Mutational analysis of a nanobody designed against Cell division control protein 6

The target is Cell division control protein 6 from Haloarcula vallismortis, possibly a single domain of it. The binding site is a largely helical surface that combines nonpolar and polar side chains and extends to the C-terminal end of the sequence shown.

Target sequence: MTTQDKLALIGLLVLEFKGEAPAWTKETYEQYCTVTEMIEADTYTQRRMYAHLQAMVTHRFADSQEINKGHRQGRHLEFKLAIGIEEALDALEQESRFSSISETLYNIRSGR

Starting nanobody (VHH) sequence: QVKLEESGGGLVQAGRSLRLSCAASEHTFRIRVMGWFRQAPGKERESVAVIETKLGVTSYADSVKGRFTISRDNAKKTLYLQMNSLKPEDTAVYYCAALNPRTLEPISWGQGTQVTVSS

Structure prediction before any mutation:
């Protein structure tokens, strides 16, 4: 996983913590932007982040499902984690740039 | 030194609601993790609710889940605890706290506000 792959995955992880998954690309992108600002990483466009979400689906860290909103609205993808929250946190802890965020989230989940 | 000031406590009938407020100094409000704790007489202080303020991630004690909601107003530098469906066992002094983001250990406390729930 690249750094931007992990940032997209954190976007989904946050939505899982909040009970807002599965979510559209837009909602995931809003969380992604918050995280990139927190760690002072490059913030890609939504389209570029979407490519990283699809990579996470290909590698089975995330799932996507198509939502058909009728013929007027067209088709939409929703995304969620395909692995457990703790597994996602463990994977993110491998990179020091994410350790503060992953430790905080882990302790909030487990230390409540 | 970090300053936290709780308000909104009082005597309330069981089944009713109460909202606690915690005013924070500018320095305290920059801390990413804040929470509410409570202490009943003769008991240890316990965590009630925690919020990570950038991401909006929350956690609650099992005894209050579904009844209490932690929230934050960044413009007012105020942390809230909405307490619904209050029970006599919720009677305690409630404390606002700023927490270490990594360990969740309390860094500072307010003076506390008494909540008393009568049956």

Residues are numbered sequentially along each chain, not by an antibody scheme. All structures and changes in binding are computational predictions, unconfirmed by measurement.

In the starting model, the binder's CDR2 loop lies against target V14, F17, K18, T34, M38, L105 and I108. CDR1 reaches target M38, S100 and T104, while CDR3 meets target E103, T104, N107 and I108. Each step mutates the running best, initially this design.

The first step combines E52I and G56Q in CDR2 with P101H in CDR3, and is strongly disfavored by the calculation. Beforehand, binder E52 rests on target I108, G56 grazes target K18, and the P101 backbone hydrogen-bonds to target T104. The variant cannot be placed reliably on the target. Replacing glycine and proline may reshape the loops, but no single mutation can be blamed.

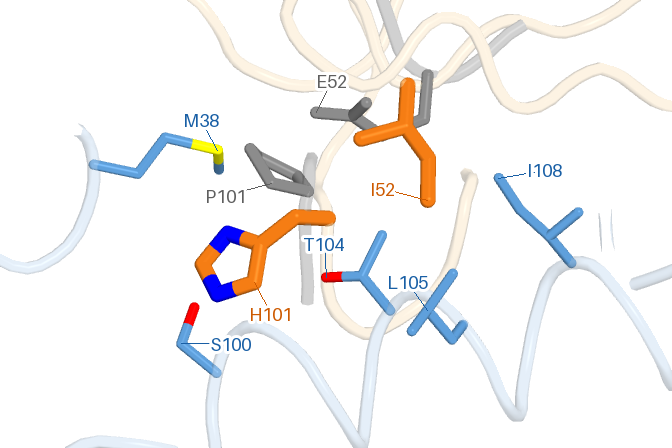
E52I and P101H near target M38, T104 and I108, with old side chains gray, new ones orange and target residues blue. Each close-up shows one of several predicted models, with close polar atoms joined by dashes; the text counts only contacts that most of the models share.

L55F, in CDR2, is favored and becomes the running best. The leucine contacts target V14, T34 and M38, with a backbone hydrogen bond to K18. Phenylalanine keeps all of these and adds target V35, I101 and L105, suggesting that the ring fills a nonpolar pocket more completely. Binder V33 and V50 also settle against target I108, and E52 against target L105. The gain comes despite the loss of the binder R32 hydrogen bond to target T104, and of the binder R102 salt bridge to target E103 and backbone hydrogen bond to N107.

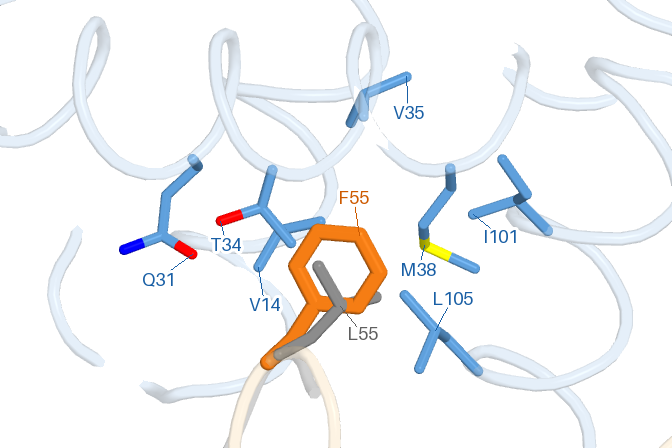
L55F among target V14, T34, V35, M38, I101 and L105.

The calculation disfavors the next CDR2 mutation, V57Y. In the running best, the valine lies against target F17, L105 and R109. Tyrosine retains these and adds target K18 and I108, while binder R102 regains its backbone bond to target N107. The added contacts do not explain the poorer result.

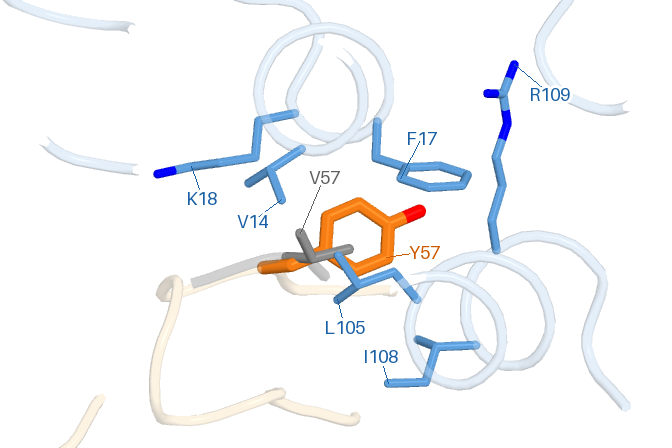
V57Y beside target F17, K18, L105, I108 and R109.

V57L, at the same position, is disfavored. Leucine keeps target F17 but trades L105 and R109 for K18 and I108. Hydrogen bonds from binder R32 and R102 return, whereas V33 and V50 leave target I108 and E52 leaves target L105. The lost packing may matter more than the recovered bonds.

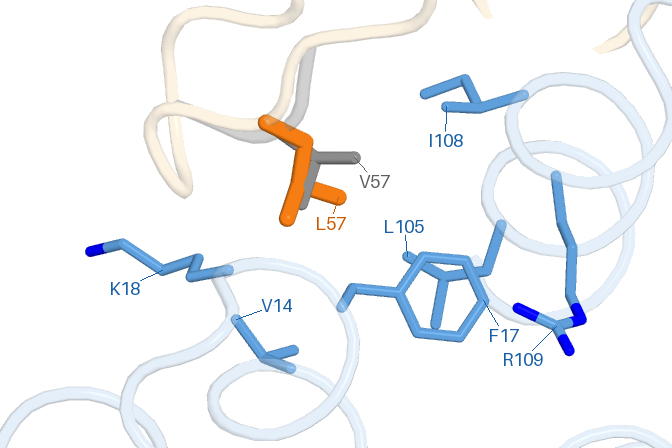
V57L beside target F17, K18, L105, I108 and R109.

Three CDR2 mutations, F55I, V57Y and S59L, are together strongly disfavored. No dependable bound arrangement emerges. The step removes the ring at position 55 and the serine that hydrogen-bonds to the backbone of target I108, and it includes a tyrosine already disfavored alone. Their shares of the loss cannot be separated.

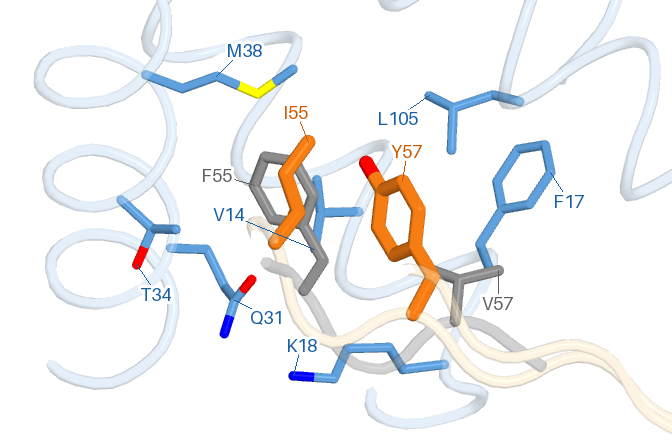
F55I and V57Y with target V14, F17, K18, T34, M38 and L105.

In CDR1, R32Y is disfavored by the calculation. Arginine leans on target M38, whereas tyrosine makes no lasting contact with the target. The rigid ring may be unable to follow the path of the long, flexible arginine, and nothing replaces the lost contact.

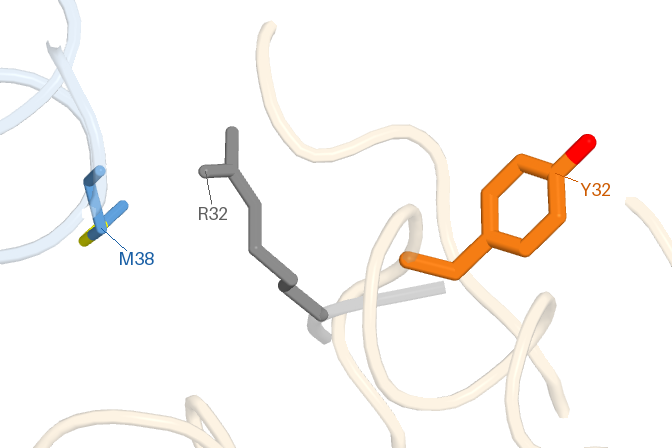
R32Y near target M38.

F55Y adds a hydroxyl to the CDR2 ring, and the calculation disfavors it by a wide margin. Phenylalanine sits among target V14, T34, V35, M38, I101 and L105, but the tyrosine variant has no trustworthy placement. A likely reason is that this mostly nonpolar pocket offers the hydroxyl neither room nor a suitable partner.

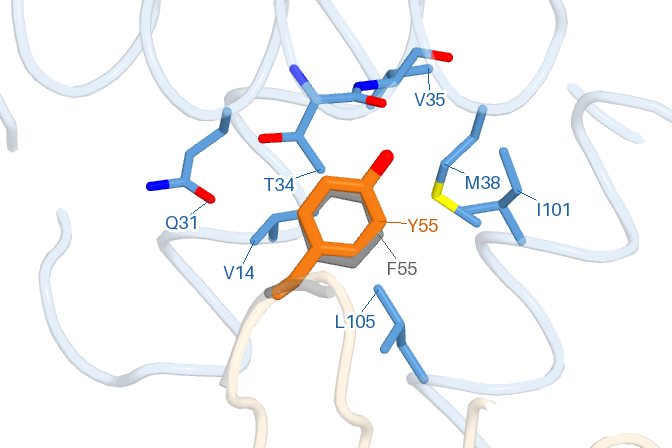
F55Y, laid onto the earlier design's pose, among target V14, T34, V35, M38, I101 and L105.

The next step joins R32K and V33N in CDR1 with V57H in CDR2 and is heavily disfavored. Originally, binder R32 touches target M38, V33 touches target I108, and V57 touches target F17, L105 and R109. The new complex is too uncertain to assign contacts. Polar replacements for two packed valines are a plausible cause, although neither is tested alone.

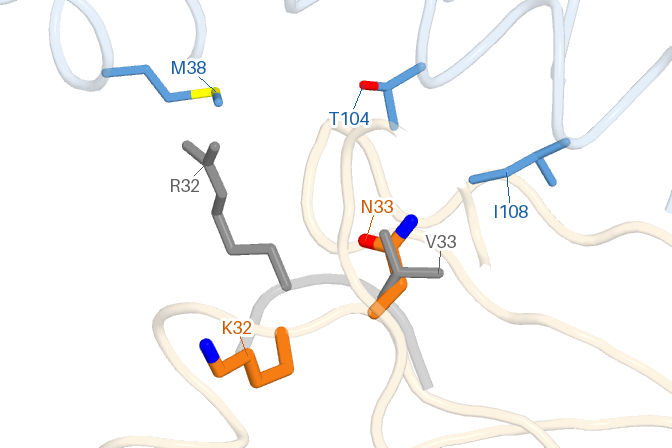
R32K and V33N, laid onto the earlier design's pose, with target M38, T104 and I108.

The calculation strongly disfavors L104W in CDR3. The leucine fits against target N107 and I108, and with tryptophan the binder finds no well-defined position. The double ring may be too bulky for this spot.

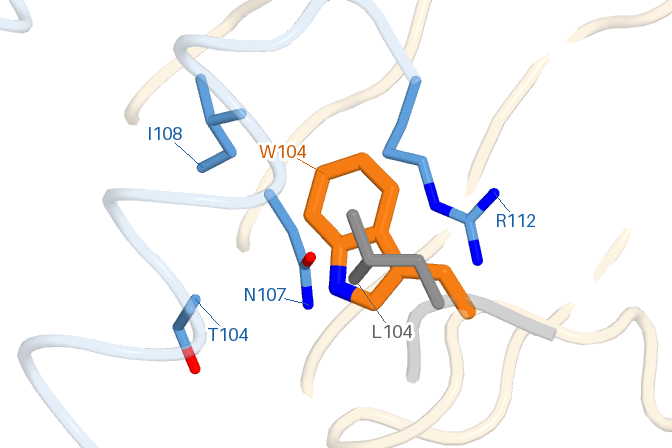
L104W near target T104, N107, I108 and R112.

R32I, in CDR1, is disfavored. Like tyrosine, isoleucine gives up the contact with target M38 and forms no stable substitute. Nonpolar character alone appears insufficient to reach the methionine from here.

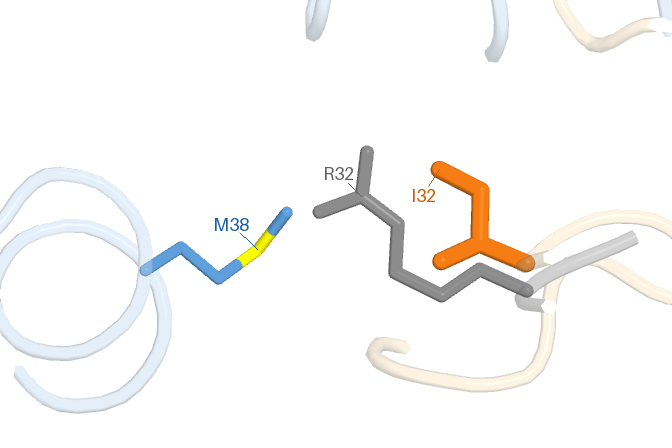
R32I near target M38.

T58A, in CDR2, is favored by the calculation and is carried forward with L55F. Threonine and alanine both only brush target I108 and R109, so the direct contacts do not account for the improvement.

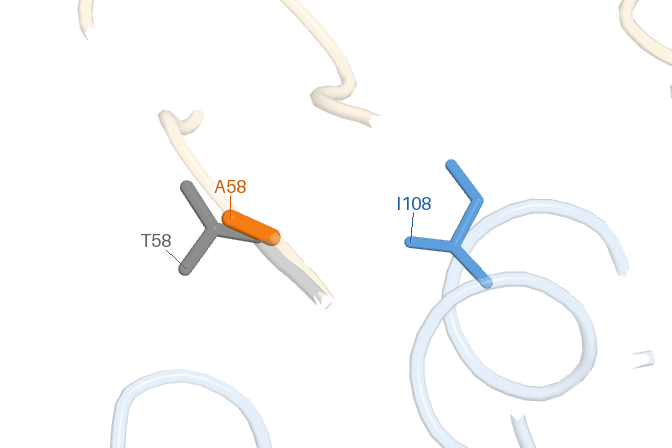
T58A beside target I108.

With K54L in CDR2, the design is strongly disfavored. Lysine lies on target M38, and leucine touches both M38 and V35, but neighboring binder F55 loses its own contact with M38. The branched leucine may compete with the ring for this surface, so that a local gain disturbs a more valuable interaction.

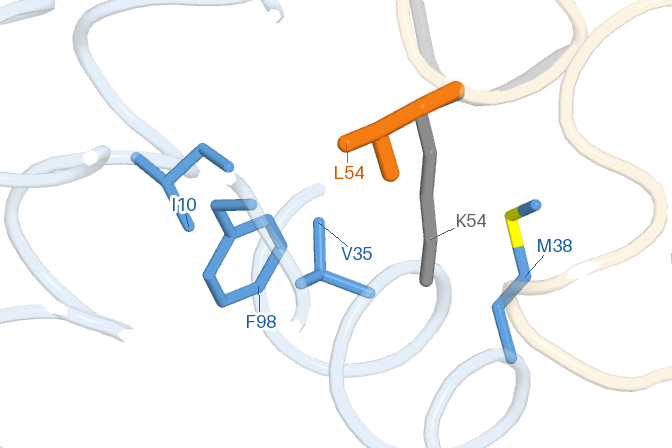
K54L, with the old binder laid onto the new pose, near target I10, V35, M38 and F98.

Combining E52Y in CDR2 with P101M and L104V in CDR3 is disfavored by a large margin. In the running best, binder E52 contacts target L105 and I108, the P101 backbone bonds to target T104, and binder L104 meets target N107, I108 and R112. The variant yields no credible complex. All three mutations face the same stretch of the target, and their effects remain unresolved.

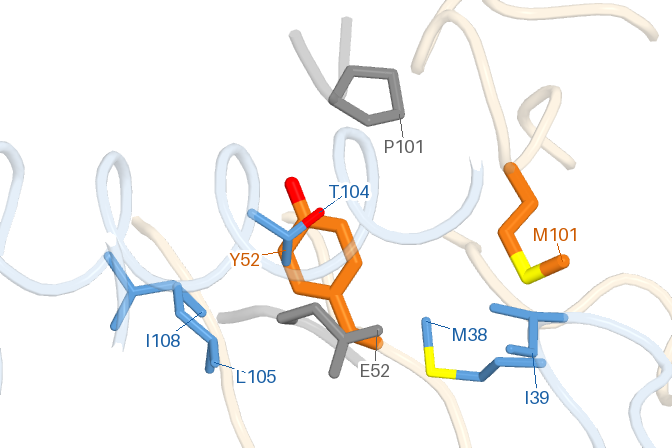
E52Y and P101M with target M38, I39, T104, L105 and I108.

V57I enlarges the CDR2 valine by one carbon and is strongly disfavored. Valine at this stage touches target F17, K18, L105 and R109, while isoleucine retains only F17. As with leucine, binder V33 and V50 lose target I108 and E52 loses target L105. New contacts from binder R102 to target S100 and N107 do not compensate. Every larger residue tried here fares worse, which suggests that valine's size lets the surrounding surface seat properly.

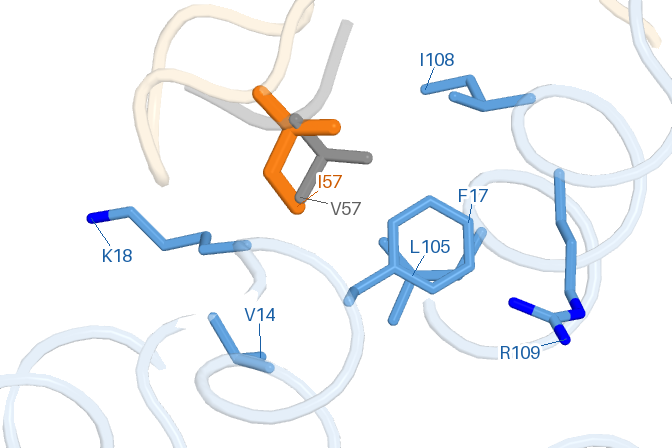
V57I beside target F17, K18, L105, I108 and R109.

The calculation heavily disfavors E52G in CDR2. Glycine removes the side chain that lies across target L105 and I108, and the binder can no longer be positioned with confidence. Lost packing from the glutamate's carbon chain, or added loop flexibility, could be responsible.

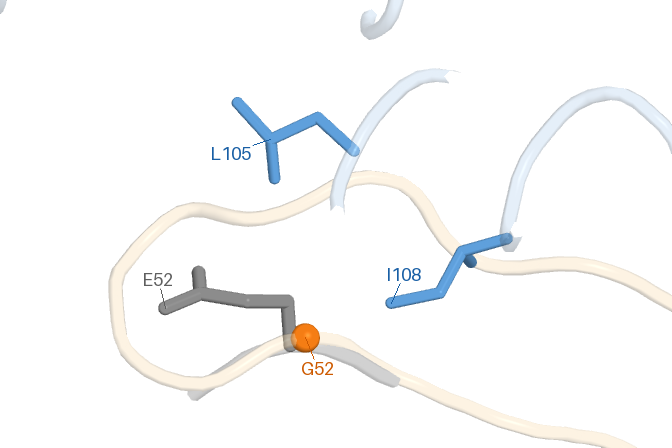
E52G, laid onto the earlier design's pose, with target L105 and I108.

R32N in CDR1, together with K54S and S59W in CDR2, is favored, and all three enter the running best. Binder R32 and K54 both rest on target M38 beforehand. Afterward, N32 has no persistent contact and S54 only skims target T34 and M38. W59 gives up the serine's hydrogen bond to the target I108 backbone but covers I108 and G111. Binder R30 now meets target M38 and I31 meets target I101 and T104, while E52 loses target I108 and V57 loses target R109. The broad tryptophan ring and the new CDR1 packing may outweigh these losses, but no mutation can be credited individually.

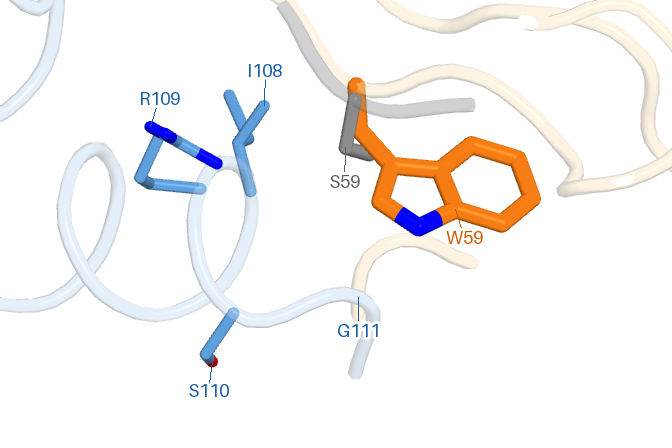
S59W beside target I108, R109, S110 and G111.

L104M, in CDR3, is about neutral in the calculation and is not retained. Methionine keeps the leucine's contacts with target I108 and R112 but loses N107. A nonpolar side chain of similar size seems to serve about equally well.

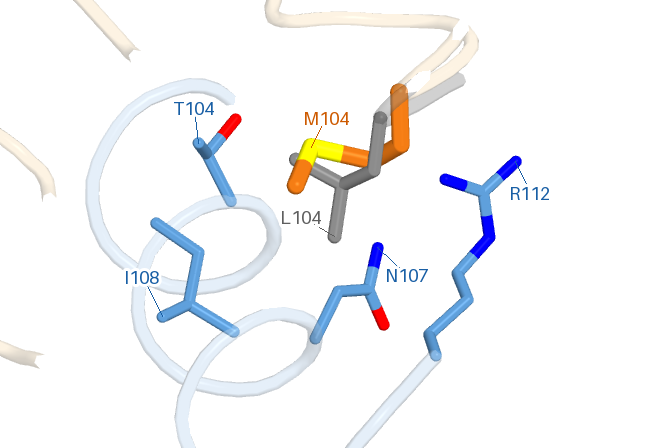
L104M near target T104, N107, I108 and R112.

The best design overall carries R32N, K54S, L55F, T58A and S59W. It is strongly favored over the starting design, and its interface is predicted with confidence.

Final sequence: QVKLEESGGGLVQAGRSLRLSCAASEHTFRINVMGWFRQAPGKERESVAVIETSFGVAWYADSVKGRFTISRDNAKKTLYLQMNSLKPEDTAVYYCAALNPRTLEPISWGQGTQVTVSS

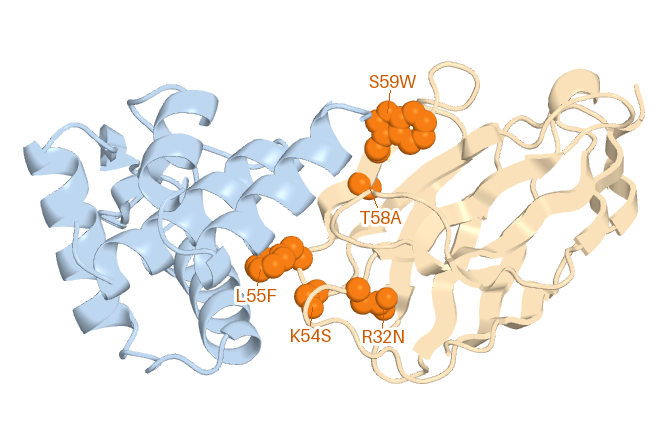
The final complex, with the target pale blue, the binder pale orange and side chains that differ from the start as orange spheres.

Against this target, the predictions favor closely fitted nonpolar packing, even at the cost of some hydrogen bonds and a salt bridge. Binder position 55 does best with phenylalanine in the pocket formed by target V14, T34, V35, M38, I101 and L105, and position 57 with valine against target F17 and L105. Target I108 is covered by binder V33, V50, V57, W59 and a medium-sized nonpolar residue at 104, either leucine or methionine. Binder E52 is best kept against target L105, and the backbones of F55, P101 and T103 supply hydrogen bonds to target K18, T104 and R112, respectively. Small polar residues at binder 32 and 54 and tryptophan at 59 are supported only as a set, with R30 and I31 then providing CDR1 packing, and alanine is preferred at 58 for no evident structural reason. The predictions argue against a ring hydroxyl at 55, larger residues at 57, leucine at 54, glycine at 52, tryptophan at 104, and tyrosine or isoleucine at 32.